User: A tyrosine on a helix, surrounded by greasy side chains, marks this site on a DUF5680 domain-containing protein from Orbaceae. My starting point is an 87-residue minibinder.

Target: MDINELYLHQFKSFLLKAKLHGYAGGDRLKIRSSDFSKKYLYEEDEFSYEDRYFGEFVDMGQEIVRYKGIPVWGMSYRGGIFSLYDDNKQKVFNFLRLALNEVDNQLPIRGPTLYQNGTYTYKNCTLGDLMSFTGHEEIWEGNEQICFRYYLGGMIRGRYNKEMKVI

Starting binder: SSPAARALYRQALNLFEFGESFFVLDHDPDDPDFEKAYKKFAKGALKRYSKKSKDKKLIKRFEEAQKASLKFLIGKPDDFDYDEFLD

Modelled complex:
Amino acid sequence: MDINELYLHQFKSFLLKAKLHGYAGGDRLKIRSSDFSKKYLYEEDEFSYEDRYFGEFVDMGQEIVRYKGIPVWGMSYRGGIFSLYDDNKQKVFNFLRLALNEVDNQLPIRGPTLYQNGTYTYKNCTLGDLMSFTGHEEIWEGNEQICFRYYLGGMIRGRYNKEMKVI
Amino acid sequence: SSPAARALYRQALNLFEFGESFFVLDHDPDDPDFEKAYKKFAKGALKRYSKKSKDKKLIKRFEEAQKASLKFLIGKPDDFDYDEFLD
């Protein structure tokens, strides 16, 4: 395994833990801020993860991974529950958490391609790879779509010379 | 170059660039050994890519991209801003 593959492996390992610890791990670690954002934080060694979003029924947010304080990876997203199903929010989002806990260890972005539990079906399609991707997830009950989310992300590359050591 | 060769090139380049973003945080460009460490790092990525690719043009382009990145990281002047029309 060359050094590039080692960095990718370390990053994948961290991201998987962060994803399972964050939103998918439940509400008790959620942080609310005065700017009306909500976030989940996770840190291990030189890595940190922040998922920060706005909204409750329909959200807009981002996830950023930093290495030694510098952003190296991120994902933006928008999604939520169609308003007809607002009364089901808790059930739908609990199901979403179950689906996200079945995340692919090799592509820890969202949930698996397909996950079913009870009357709900989670569907997900990711195009690209961990370093550059787009995707879309949905939740269905029977023939009715209840939840959607579009996302995109990948590596964040900064530039600097020796006079500007970061960014 | 074929579509498959170009896809392989982009994948290899993405892997190298992602790894480089960590490398430059683990190493100080002002360190006397930085260039040596970078060349070792870059050689590993080039070797891995060149084992998978038969496209000599893209392999050369990959190496050129690595050299250009090193040049930027250590702050050597780009010899193109002449200039030559400075009076």

Expert: That tyrosine is the target's Tyr7, which faces the binder's first helix. All structures and outcomes here are computed, not measured. Each trial compares a binder mutation with the baseline, the best design so far.

User: Phe41, on the binder's second helix, rests against the target's Ile3, Asn4 and Tyr7. How does F41E affect recognition?

Expert: Predicted recognition suffers badly, and no reliable pose emerges. Glutamate probably puts a charge where a ring covered largely nonpolar surface.

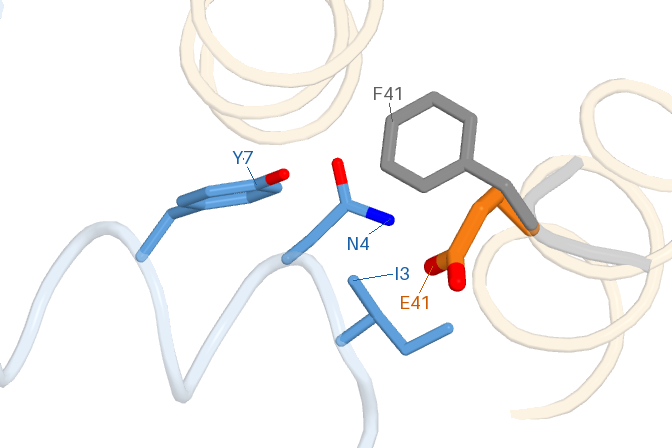
F41E beside the target's Ile3, Asn4 and Tyr7, with the old side chain gray, the new one orange and target residues blue. These views use one predicted model apiece and draw its polar contacts as dashes; the text goes by what most predictions agree on, which may be fewer bonds.

User: Phe16, on the first helix, only grazes the target's Asn4. What's the binding verdict on F16W?

Expert: No real change is predicted. Tryptophan also just brushes Asn4, so the larger ring seems to add little.

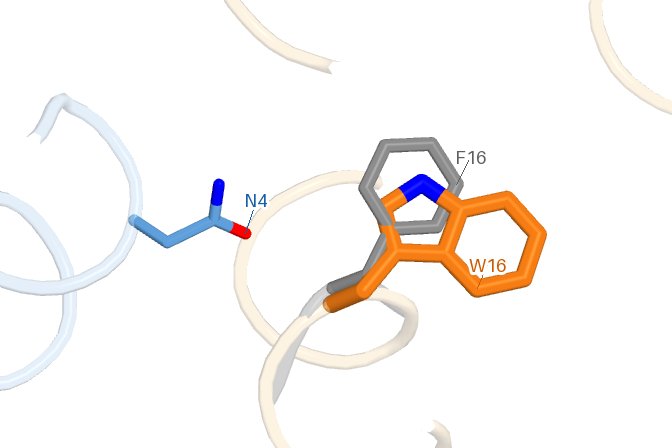
F16W near the target's Asn4.

User: Phe22, further along, nestles among the target's Tyr7, Phe11, Phe47, Tyr67 and Val72. Would I regret ordering F22I?

Expert: Not really; predicted binding is about the same. Isoleucine keeps Tyr7, Phe47 and Tyr67, though some neighboring packing is lost. The pocket apparently accepts a smaller hydrophobic residue.

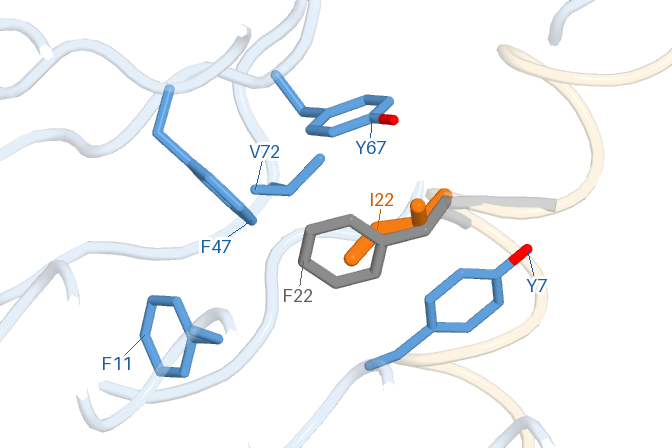
F22I among the target's Tyr7, Phe11, Phe47, Tyr67 and Val72.

User: The first helix's Asp26 hydrogen-bonds to the target's Tyr7 and Tyr67 and forms a salt bridge with Lys68. Should D26F enhance or reduce affinity?

Expert: It is expected to reduce it sharply, leaving the placement uncertain. Phenylalanine can supply neither the hydrogen bonds nor the charge, which likely explains the drop.

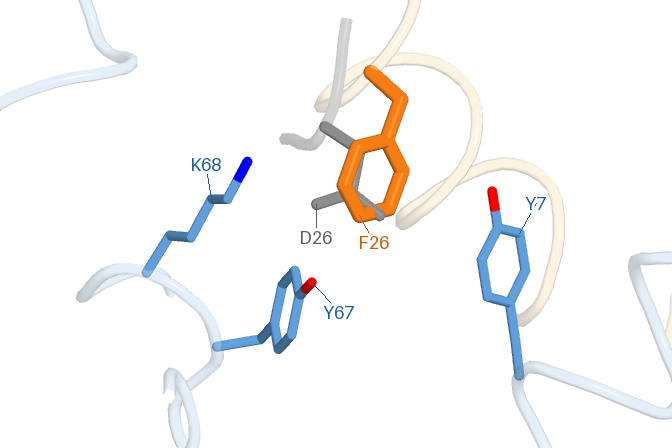
D26F with the target's Tyr7, Tyr67 and Lys68.

User: Asp30, in the following loop, touches the target's Lys162. Does D30P retain less affinity than the baseline?

Expert: Yes, far less in the prediction, with no dependable docking. Proline removes an acid near lysines and restricts the backbone; either could be responsible.

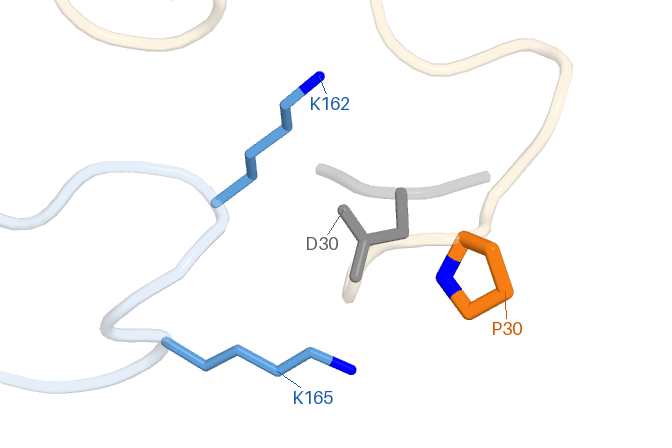
D30P near the target's Lys162 and Lys165.

User: Back on the first helix, Leu15 contacts the target's Leu8 and Met131. What does L15N do to recognition?

Expert: Modelled recognition falls steeply, and the binder finds no convincing position. A polar amide is probably a poor partner for those greasy side chains.

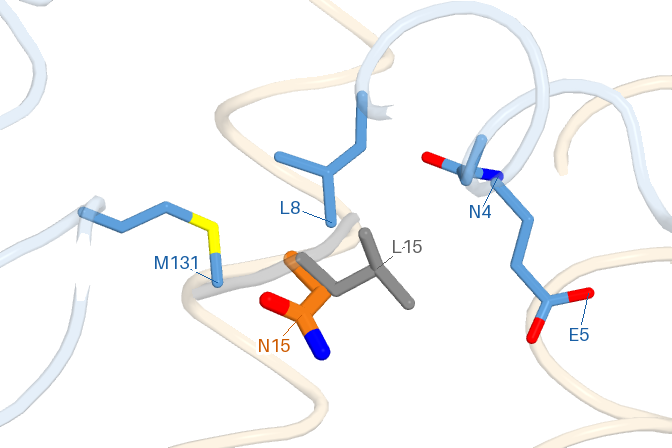
L15N with the target's Asn4, Glu5, Leu8 and Met131.

User: Next door, Asn14 lies against the target's Met131 and Met155. What's the verdict on N14Y?

Expert: Unfavorable: much weaker predicted binding, without a trustworthy pose. Methionines often welcome aromatic rings, but there may be no room for one here.

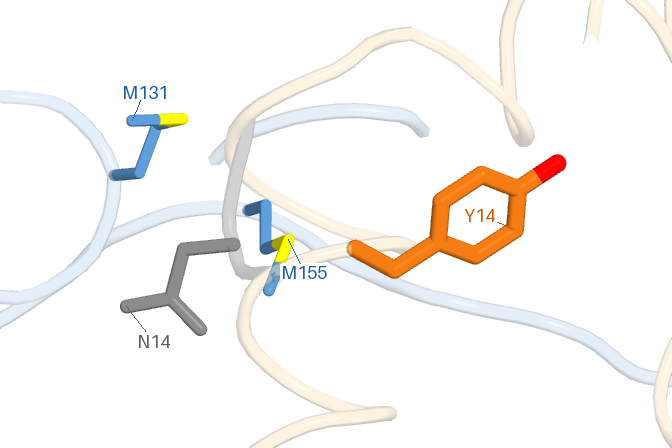
N14Y beside the target's Met131 and Met155.

User: Glu17, a turn along, touches the target's Met155 and forms a salt bridge with Arg157. Is E17Y an order I'd regret?

Expert: Not especially; computed binding holds steady. Tyrosine loses the salt bridge but leans on both residues, so packing may compensate.

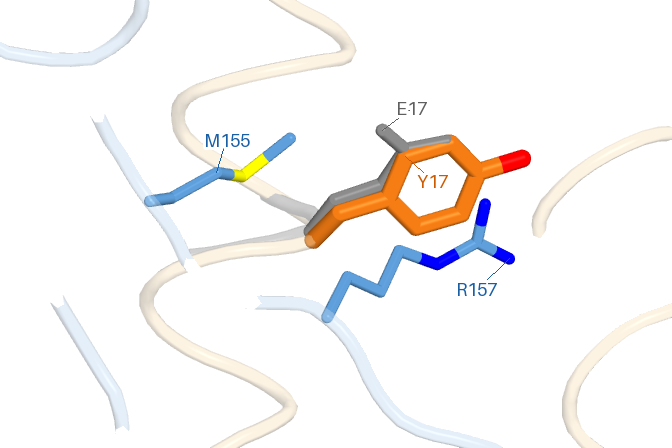
E17Y against the target's Met155 and Arg157.

User: Gly19, in the same helix, hardly reaches the target's Asn4 and Tyr7. Is G19L affinity-enhancing or affinity-reducing?

Expert: It is expected to be enhancing, and G19L joins the baseline. Leucine packs against Asn4, Tyr7 and Leu8, probably filling a gap while also suiting a helix better than glycine. The binder's Phe41 gains a backbone hydrogen bond to Asn4 and its Phe85 meets the target's Arg159, though some first-helix contacts lapse.

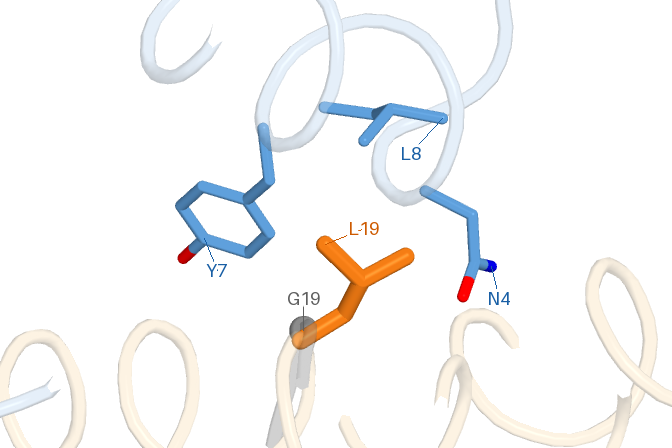
G19L with the target's Asn4, Tyr7 and Leu8.

User: Val24, also on that helix, sits against the target's Tyr160. Does V24T hold less affinity than the new baseline?

Expert: Yes, much less is predicted, and the pose becomes unreliable. Threonine is similar in shape, so its hydroxyl or an effect on the fold may be to blame. One contact hardly explains so large a loss.

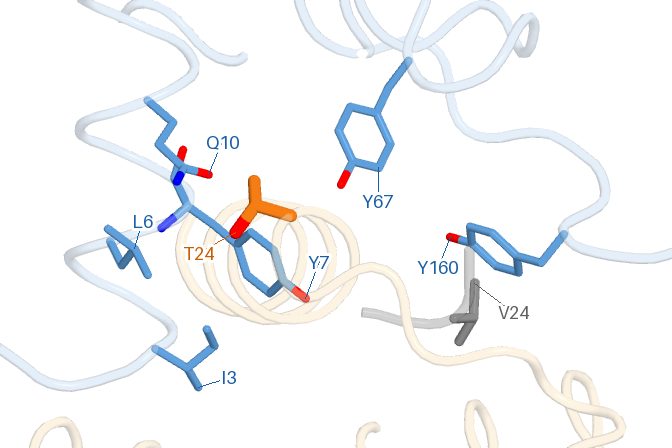
V24T with target residues including Tyr7, Tyr67 and Tyr160.

User: Phe80, in a loop near the binder's end, touches the target's Arg159. How does recognition respond to F80G?

Expert: It looks essentially the same in the prediction, so the baseline stays. Glycine makes no lasting contact and the pose shifts: the binder's Phe85 leaves Arg159 while its Val24 reaches the target's Asn161. The ring seems dispensable.

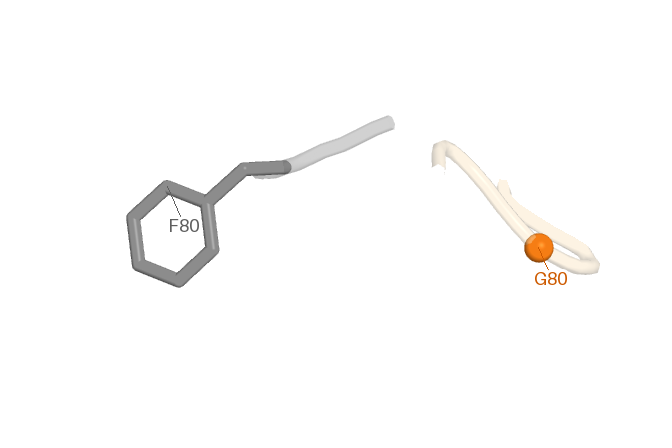
F80G, with no target residue close enough to draw.

User: Phe22 now touches the target's Tyr7, Phe11, Phe47 and Tyr67. What's the verdict on F22L?

Expert: Favorable: stronger predicted binding, so it is carried forward with G19L. Leucine contacts Tyr7, Tyr67 and Val72. The binder shifts, bringing its Phe23 onto Tyr7 and its Phe85 off the target's Arg159. Leucine's shape may allow better seating. Isoleucine gave no gain, but it was tried without Leu19, so the comparison is imperfect.

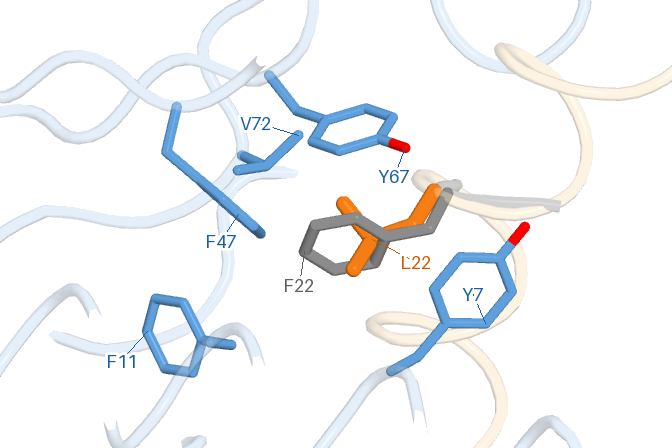
F22L among the target's Tyr7, Phe11, Phe47, Tyr67 and Val72.

User: Ala12, early in the first helix, has no stable contact with the target. Would I regret A12Q?

Expert: Not really; modelled binding is unchanged. Glutamine finds no partner either, suggesting this position lies outside the interface.

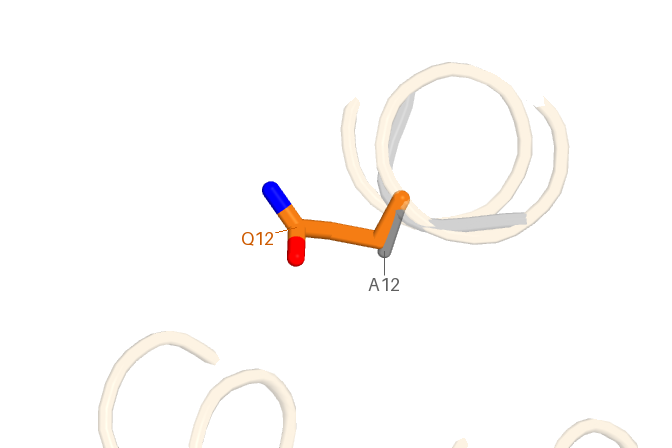
A12Q, with no target residue near enough to show.

User: Arg48, on the second helix, began in a salt bridge with the target's Glu5 but has no consistent contact in the baseline. Which way should R48H move affinity?

Expert: Upward, by prediction, and R48H enters the baseline. Histidine hydrogen-bonds to the target's Asp2 and packs against Asp2 and Glu5. A compact ring may settle on this acidic edge more readily than a long, flexible arginine.

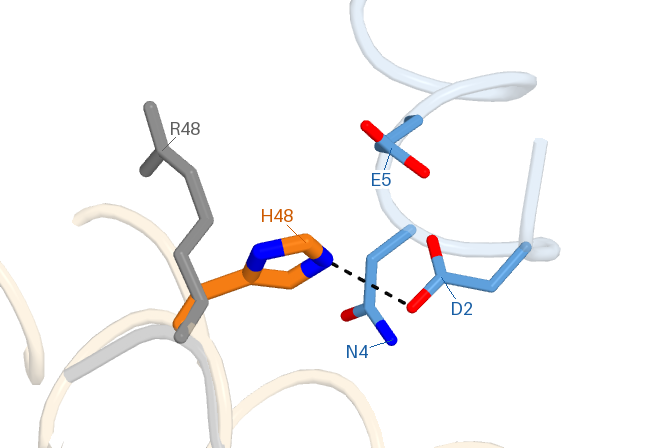
R48H beside the target's Asp2, Asn4 and Glu5.

User: Ser21, on the first helix, skims the target's Val72 and Asn161. Does S21L retain less affinity than the baseline?

Expert: No, it is predicted to retain about the same, and is not kept. Leucine packs against Val72 and Tyr160, and the binder's Phe72 reaches the target's Tyr160 and Asn161. Why the added contacts bring no gain is unclear.

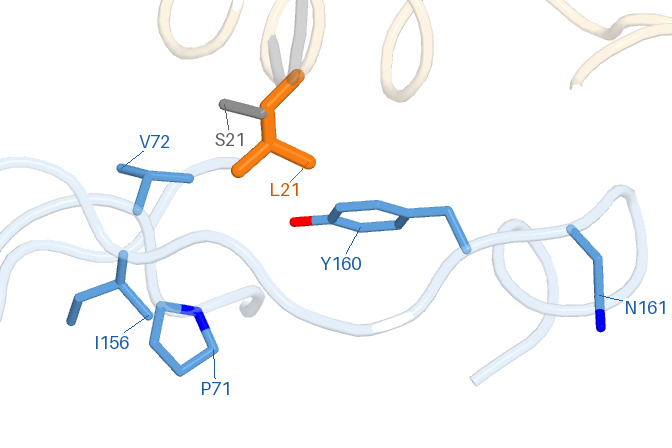
S21L with target residues including Val72, Tyr160 and Asn161.

User: Which design comes out best?

Expert: G19L/F22L/R48H, with a confidently modelled interface and far better predicted binding than the start.

Final binder: SSPAARALYRQALNLFEFLESLFVLDHDPDDPDFEKAYKKFAKGALKHYSKKSKDKKLIKRFEEAQKASLKFLIGKPDDFDYDEFLD

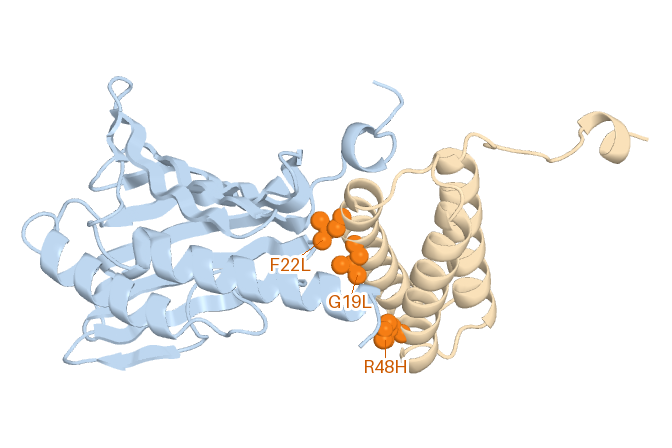
The final complex, with the target pale blue, the binder pale orange and the changed side chains as orange spheres.

User: So what does this target want from a binder?

Expert: The predictions favor a helix with a hydrophobic face. The binder's Leu15, Phe18, Leu19 and Leu22 cover the target's Tyr7, Leu8, Phe11, Val72 and Met131, with Leu25 against Tyr67 and Ile70, though Phe18 and Leu25 are untested. On the second helix, they favor Phe41 over the target's Ile3 and Asn4, and His48 by Asp2 and Glu5.

They also favor keeping the binder's Asp26 for the target's tyrosine hydroxyls and Lys68, and its Asp30, which ends up paired with the target's Lys165. Binder positions 12, 16, 17, 21 and 80 tolerate the changes tried. Predicted binding argues against polar replacements for Leu15, Val24 or Phe41, bulky rings at 14 or 26, and proline at 30.